Interviewer: The target is a Spo0E-like sporulation regulatory protein from Chlamydiota, with this sequence: MSAFQPSSGAHPLFIKEAEKLKAKVDSLISKIQQDEHFSPSREEIGKHAKTLIDLMNQYHDQIHNHENFLKAALIDLTAIPEMAPQMQKLSFLTSLKEASKELQLFLKCY

The starting design is an 82-residue minibinder: SEEEQIKKDIKELDELVKKVEELAKKYPGLSNSVKKAKRYAKVAKDEGKKDPKVLKAGIARLKSSLENIKELGEEHARELAQ

Backbone model:
Amino acid sequence: MSAFQPSSGAHPLFIKEAEKLKAKVDSLISKIQQDEHFSPSREEIGKHAKTLIDLMNQYHDQIHNHENFLKAALIDLTAIPEMAPQMQKLSFLTSLKEASKELQLFLKCY
Amino acid sequence: SEEEQIKKDIKELDELVKKVEELAKKYPGLSNSVKKAKRYAKVAKDEGKKDPKVLKAGIARLKSSLENIKELGEEHARELAQ
Repeated sequence: MSAFQPSSGAHPLFIKEAEKLKAKVDSLISKIQQDEHFSPSREEIGKHAKTLIDLMNQYHDQIHNHENFLKAALIDLTAIPEMAPQMQKLSFLTSLKEASKELQLFLKCY
Repeated sequence: SEEEQIKKDIKELDELVKKVEELAKKYPGLSNSVKKAKRYAKVAKDEGKKDPKVLKAGIARLKSSLENIKELGEEHARELAQ
């Protein structure tokens, strides 16, 4: 019997959702950088970011101190800033890169 | 001392937030970027009371945010000037 973490605390749930989100975030970064005309949609990423935020809020006692930076970066993915269209893509790319870095740091801890 | 370093790091966080606010005055439409920078600073201060290493992590993130805000503001200004 394996018993490293017999209760199903928040850690395995965070890892699964973080891995899914990081894969989607990294895919969007690549598409935006490869195609000047690619028009990214925020809706899907925002939903996944909100799912992970909700998990972090539900199990807030199990979050390491610096993981709140991840939550801050994820909140940025759920918003659509009012900007000129050409600025929206650059702003979104910046937010995606920040979230990817925070997600990687989170996943390295586990 | 660690206490002196903590006070220095908190002061640096406050100074970086002021720089972000000043930069936002130059570039209309950056209010969300200011809110993001303030969010990082709040996390750093709140969690840094428990773990001083979080203050240094916050400073690094504020510096990166300032660079990103400057790039966004300069791109926006170029679009307005065309």

Where does it sit?

Designer: Its second and third helices lie against a mostly helical surface of the target, running from about Asn65 to Leu105, that mixes hydrophobic, polar and charged side chains. The structures and binding outcomes here are all predictions, with no measurements behind them.

Interviewer: Each round compares one swap with the working design, the best so far. Does the p.Arg61Ala variant bind less or more avidly than the start?

Designer: Far less avidly, the prediction says. Arg61, on the binder's third helix, rests against target Phe69 and forms a salt bridge with target Glu102. Alanine has neither the reach nor the charge, which may explain why the variant has no reliably modelled pose.

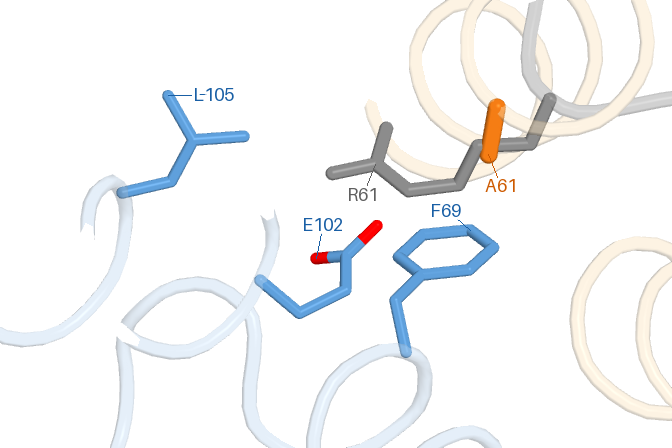
The p.Arg61Ala swap, with the old side chain gray, the new one orange, and target Phe69, Glu102 and Leu105 blue. Only one of the repeated predictions is pictured each time, with dashes for its possible hydrogen bonds; the description keeps to bonds found in a majority of the models.

Interviewer: Does p.Arg61Glu leave the target more firmly bound?

Designer: No, much less firmly in the model. Again the binder cannot be placed with confidence. Glutamate puts a negative charge where arginine pairs with target Glu102, so repulsion plausibly adds to the loss of the bridge.

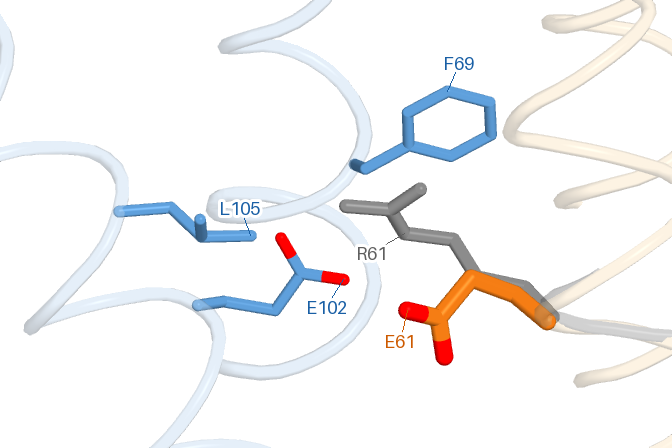
The p.Arg61Glu variant laid onto the earlier pose, beside target Phe69, Glu102 and Leu105.

Interviewer: Does p.Glu47Gly strengthen or weaken the complex?

Designer: It is predicted to strengthen it, and joins the working design. Glu47, on the binder's second helix, leans on target Asn65, whereas glycine hardly reaches it. Binder Tyr40 also comes away from target Phe69. Losing contacts does not explain the gain, and glycine usually costs helix stability.

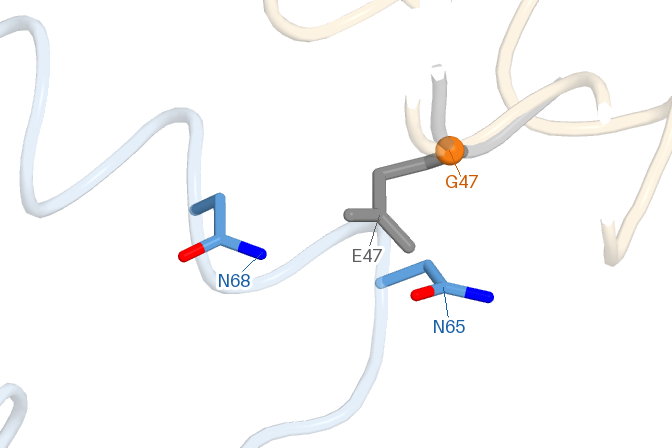
The p.Glu47Gly swap beside target Asn65 and Asn68.

Interviewer: True or false: p.Arg61Thr strengthens binding.

Designer: False; predicted binding gets far weaker. In the working design, binder Arg61 lies against target Phe69 and Glu102 and pairs with the latter's charge. With threonine, no dependable pose emerges. A short, neutral side chain presumably cannot do both jobs.

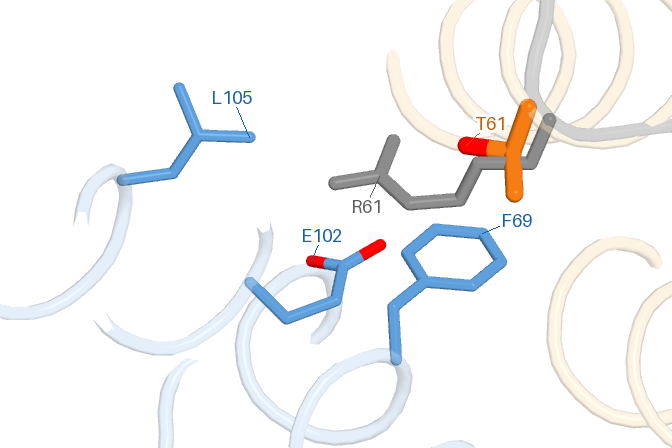
The p.Arg61Thr variant laid onto the earlier pose, with target Phe69, Glu102 and Leu105.

Interviewer: Does p.Asp51Asn tend to improve or spoil binding?

Designer: It tends to spoil it, as modelled. Asp51, in a binder loop, grazes target Asn65, while asparagine keeps no lasting contact. Binder Lys50 also loses target Asn65, and binder Val54 loses target His66. The aspartate may help position its neighbours.

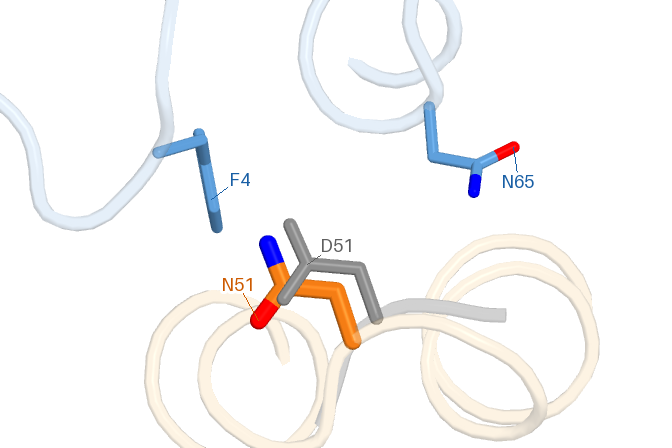
The p.Asp51Asn swap with target Phe4 and Asn65.

Interviewer: Would p.Lys50Tyr hurt the binder's grip?

Designer: Yes, it is expected to weaken binding. Lys50, at the end of the binder's second helix, lies against target Asn65, but tyrosine finds no steady partner. Binder Tyr40 regains target Phe69, while binder Val54 and Leu72 lose target His66 and Met87, respectively. A rigid ring may suit this polar edge poorly.

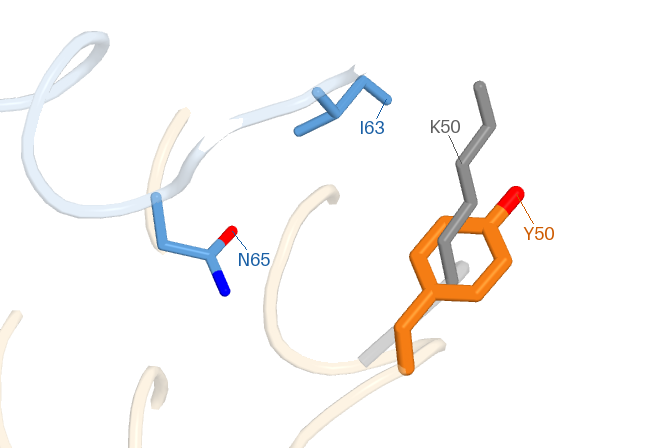
The p.Lys50Tyr swap with target Ile63 and Asn65.

Interviewer: Does the p.Lys50Arg variant bind less or more avidly than the working design?

Designer: Less avidly, by prediction. Arginine keeps the positive charge but only brushes target Asn65, and binder Val54 again loses target His66. Charge alone seems insufficient; lysine's slimmer tip may fit better than either replacement.

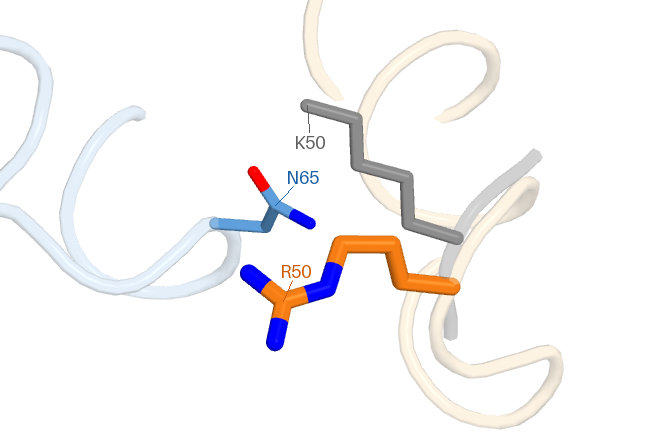
The p.Lys50Arg swap beside target Asn65.

Interviewer: I'm curious whether p.Arg39Ala leaves the target more firmly bound.

Designer: No, less firmly in the prediction. From the binder's second helix, Arg39 hydrogen-bonds to the backbone of target Ala72, rests on that residue and Ile75, and forms a salt bridge with target Asp76. Alanine keeps only the packing against Ala72. Contacts elsewhere come and go, but losing those polar links is a likely cause.

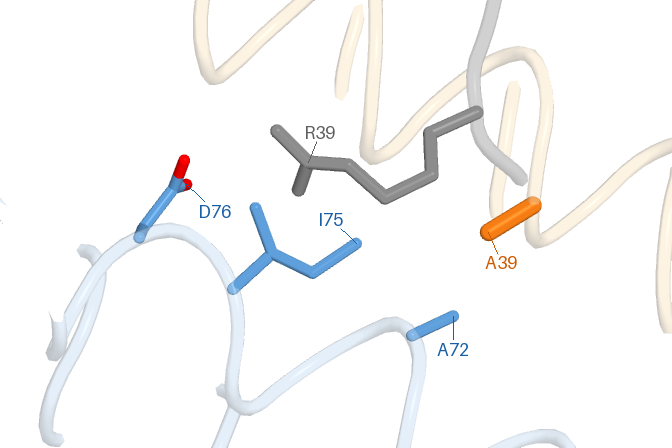
The p.Arg39Ala swap with target Ala72, Ile75 and Asp76.

Interviewer: Does p.Ala57Ile strengthen or weaken the complex?

Designer: It weakens the modelled complex. Ala57, on the binder's third helix, sits against target Phe69. Isoleucine reaches target His66 as well, but binder Val54 loses that histidine and binder Lys50 loses target Asn65. Branching so near the backbone may crowd this spot.

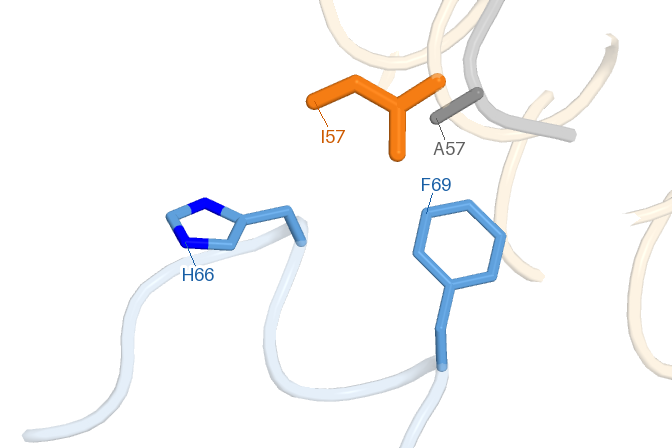
The p.Ala57Ile swap with target His66 and Phe69.

Interviewer: True or false: p.Val43Ala strengthens binding.

Designer: False; computed binding gets weaker. Either side chain on the binder's second helix touches target Asn68 and Phe69. With alanine, binder Tyr40 regains Phe69, but binder Arg39 loses its hydrogen bond to the backbone of target Ala72. Valine's bulk may maintain the spacing that bond needs.

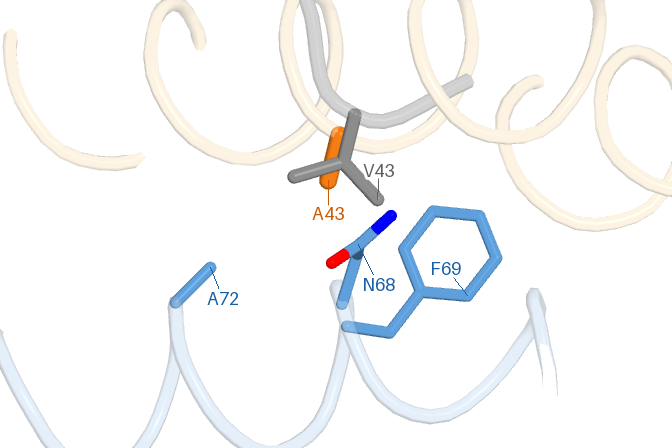
The p.Val43Ala swap with target Asn68, Phe69 and Ala72.

Interviewer: Could you tell me whether p.Lys36Tyr tends to improve or spoil binding?

Designer: It tends to spoil predicted binding. Lys36, on the binder's second helix, forms salt bridges with target Asp76 and Glu98. Tyrosine lies against both, and against target Ala73, but offers no countercharge. The pose shifts: among other changes, binder Leu30 meets target Leu90 and binder Ser64 hydrogen-bonds to target Lys101. These gains apparently cannot make up for what is lost.

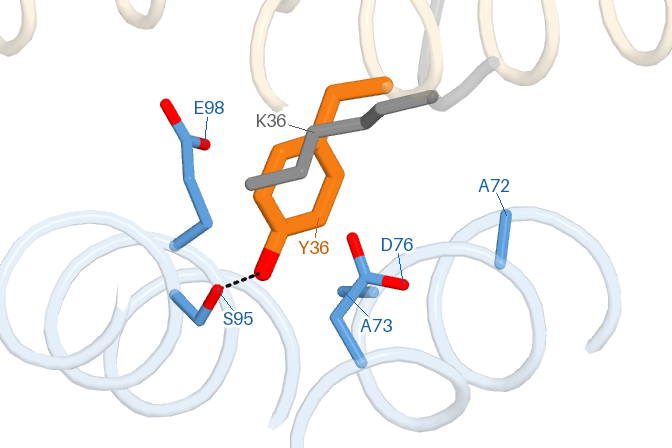
The p.Lys36Tyr swap with target Ala72, Ala73, Asp76, Ser95 and Glu98.

Interviewer: Would p.Lys36Arg hurt the binder's grip?

Designer: No, it is predicted to improve it, and the working design takes it on. Arginine keeps the salt bridge to target Asp76, trades the one to Glu98 for packing, and adds a hydrogen bond to target Ser95. The pose shifts here too, and binder Lys50, Val54 and Ala57 give up contacts around target Asn65, His66 and Phe69. Binder Leu30 and Ser64 gain the same partners as with tyrosine, so the advantage more likely comes from arginine's broad, charged tip, which can engage several polar groups.

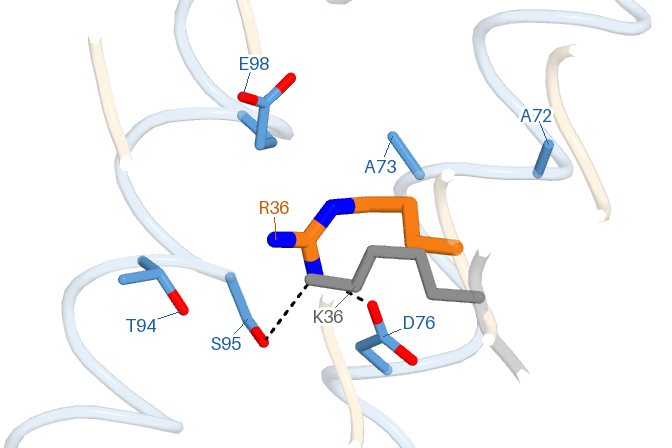
The p.Lys36Arg swap with target residues including Asp76, Ser95 and Glu98.

Interviewer: Does the p.Asn32Asp variant bind less or more avidly?

Designer: About equally avidly in the model, so asparagine stays. Asn32, on the binder's second helix, only skims target Asp76, Pro81 and Ser91. Aspartate skims those and target Met83. The position is probably too loosely engaged for the charge to matter much.

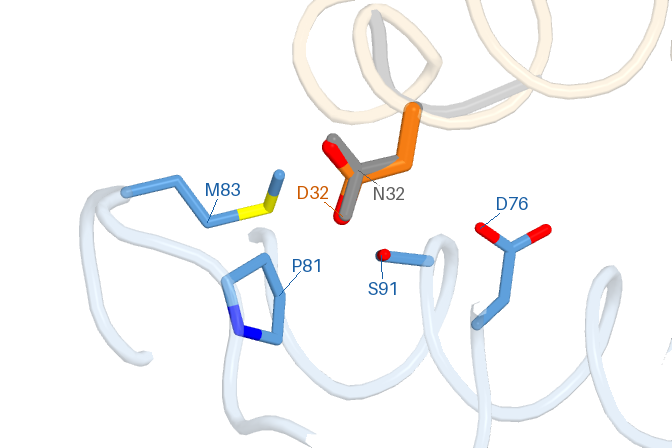
The p.Asn32Asp swap with target Asp76, Pro81, Met83 and Ser91.

Interviewer: Does p.Arg61Phe leave the target more firmly bound than the working design does?

Designer: No, far less firmly, as predicted. Phenylalanine preserves the packing against target Phe69 and Glu102 and adds target Leu105, but the salt bridge is gone. That suggests hydrophobic contact cannot stand in for the charge pair with Glu102, which alanine, glutamate and threonine cannot make either.

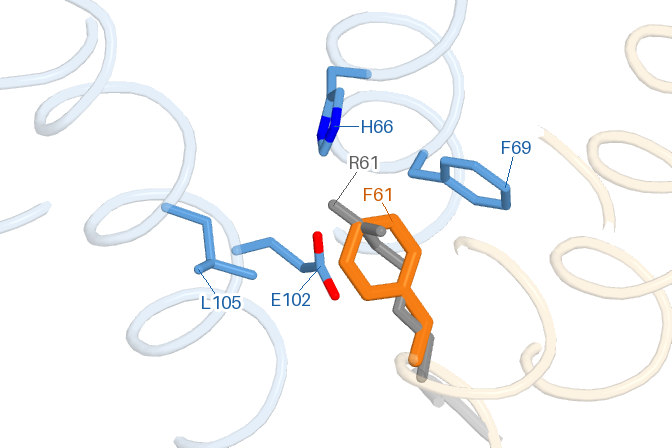
The p.Arg61Phe swap with target His66, Phe69, Glu102 and Leu105.

Interviewer: Does p.Ala57Leu strengthen or weaken the complex?

Designer: It does neither appreciably in the prediction, and is not kept. Binder Ala57 now only grazes target Phe69. Leucine settles against that ring, and binder Arg61 gains a hydrogen bond to target His66. Leucine branches farther out than isoleucine and may fit more easily, but the working design has also changed between the two swaps.

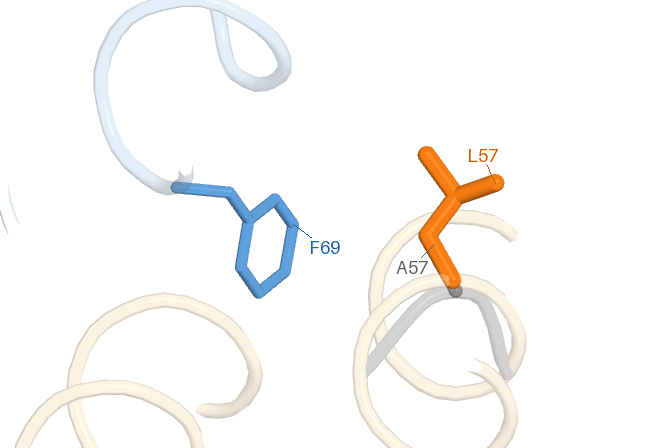
The p.Ala57Leu swap beside target Phe69.

Interviewer: True or false: p.Tyr40Ile strengthens binding.

Designer: False; predicted binding is essentially unchanged, and tyrosine stays. Tyr40, on the binder's second helix, covers target Ala72 and Ala73 and hydrogen-bonds to target Glu98. Isoleucine rests on target Phe69 instead, and binder Ala57 regains that ring. The two sets of contacts seem to be a fair exchange.

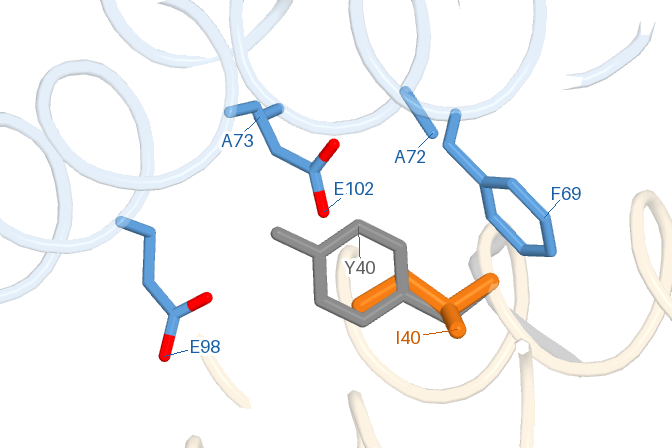
The p.Tyr40Ile swap with target Phe69, Ala72, Ala73, Glu98 and Glu102.

Interviewer: Does p.Asn32Ile tend to improve or spoil binding?

Designer: It seems to do neither in the model, so the working design stands. Where asparagine makes only glancing contact, isoleucine nestles against target Asp76, Ile80 and Pro81. Nearby gains include a hydrogen bond from the backbone of binder Gly29 to target Ser91, while binder His76 loses target Met87. A fuller interface need not mean better predicted binding.

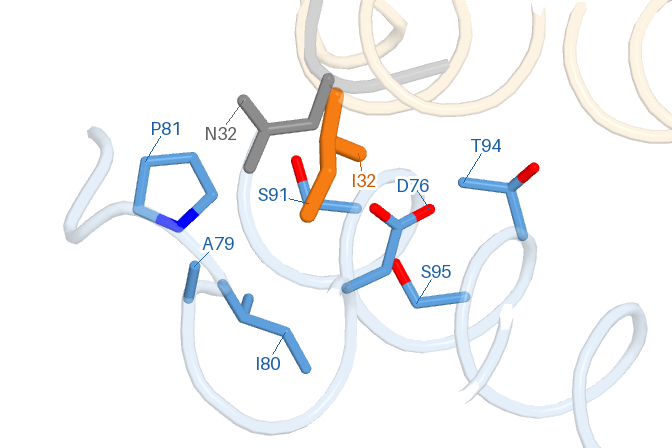
The p.Asn32Ile swap with target residues including Asp76, Ile80, Pro81 and Ser91.

Interviewer: Would p.Arg39Tyr hurt the binder's grip?

Designer: Yes, binding is expected to weaken. Tyrosine lies against target Ala72 and Ile75, but lacks arginine's hydrogen bond to the Ala72 backbone and its salt bridge with target Asp76. New packing by binder Ala57 and Asn68 does not compensate. As with alanine, the missing polar links look responsible.

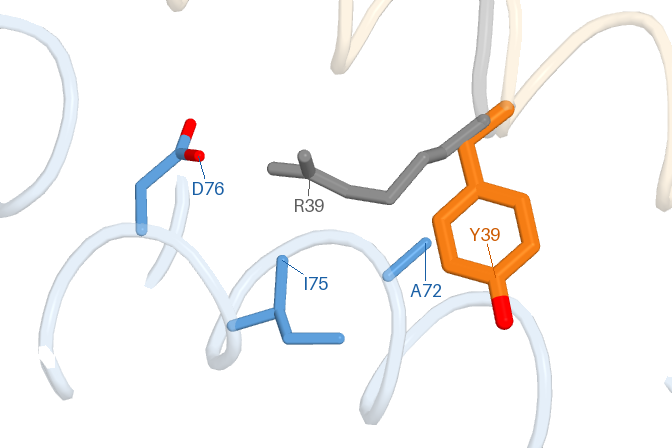
The p.Arg39Tyr swap with target Ala72, Ile75 and Asp76.

Interviewer: Does the p.Ile69Asn variant bind less or more avidly than the working design?

Designer: More avidly, by prediction, so it is carried forward. Ile69, on the binder's third helix, has no lasting contact with the target, and asparagine just brushes target Thr94. So faint a contact does not explain the gain.

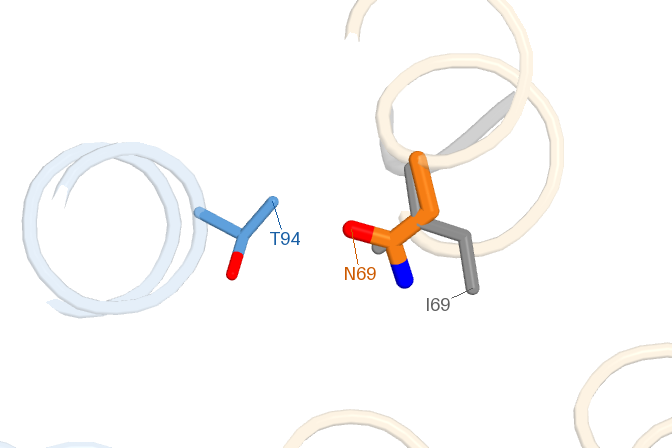
The p.Ile69Asn swap beside target Thr94.

Interviewer: Which design comes out best overall?

Designer: The one combining p.Glu47Gly, p.Lys36Arg and p.Ile69Asn. It is predicted to bind far better than the start, with a confidently modelled interface. Its sequence is: SEEEQIKKDIKELDELVKKVEELAKKYPGLSNSVKRAKRYAKVAKDGGKKDPKVLKAGIARLKSSLENNKELGEEHARELAQ

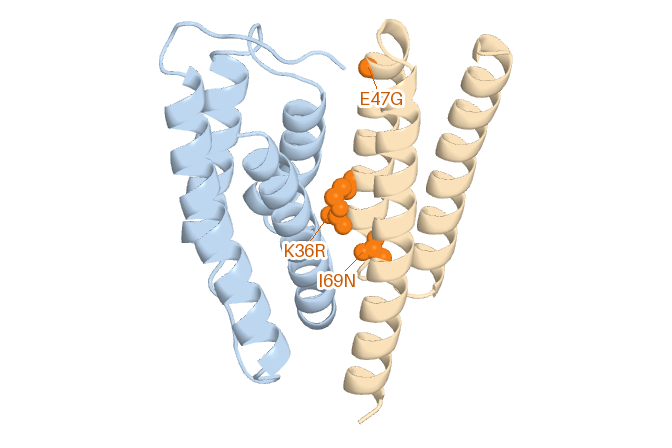
The whole final complex, with the target pale blue, the binder pale orange, and side chains that differ from the start as orange spheres.

Interviewer: What does this target want from a binder?

Designer: The predictions favor long, positively charged side chains facing its acidic residues. Binder Arg61 matters most, pairing with target Glu102 while resting on Phe69. Binder Arg36 and Arg39 share target Asp76, and each adds a hydrogen bond, to target Ser95 and the Ala72 backbone respectively. Aromatic replacements fare worse at all three positions, as do small ones at 39 and 61 and an acid at 61.

Around target Phe69, the favored design uses modest hydrophobic side chains: binder Val43, Ala44 and Val54. Alanine at binder position 43 and isoleucine at 57 are disfavored, whereas leucine at 57, isoleucine at 40, and aspartate or isoleucine at 32 are tolerated without benefit. Toward the edges, the predictions favor keeping binder Lys50 and Asp51, at least in the earlier pose, and they prefer glycine at 47 and asparagine at 69 for reasons the contacts leave open. Above all, they argue against trading the arginines' charge pairs for extra packing.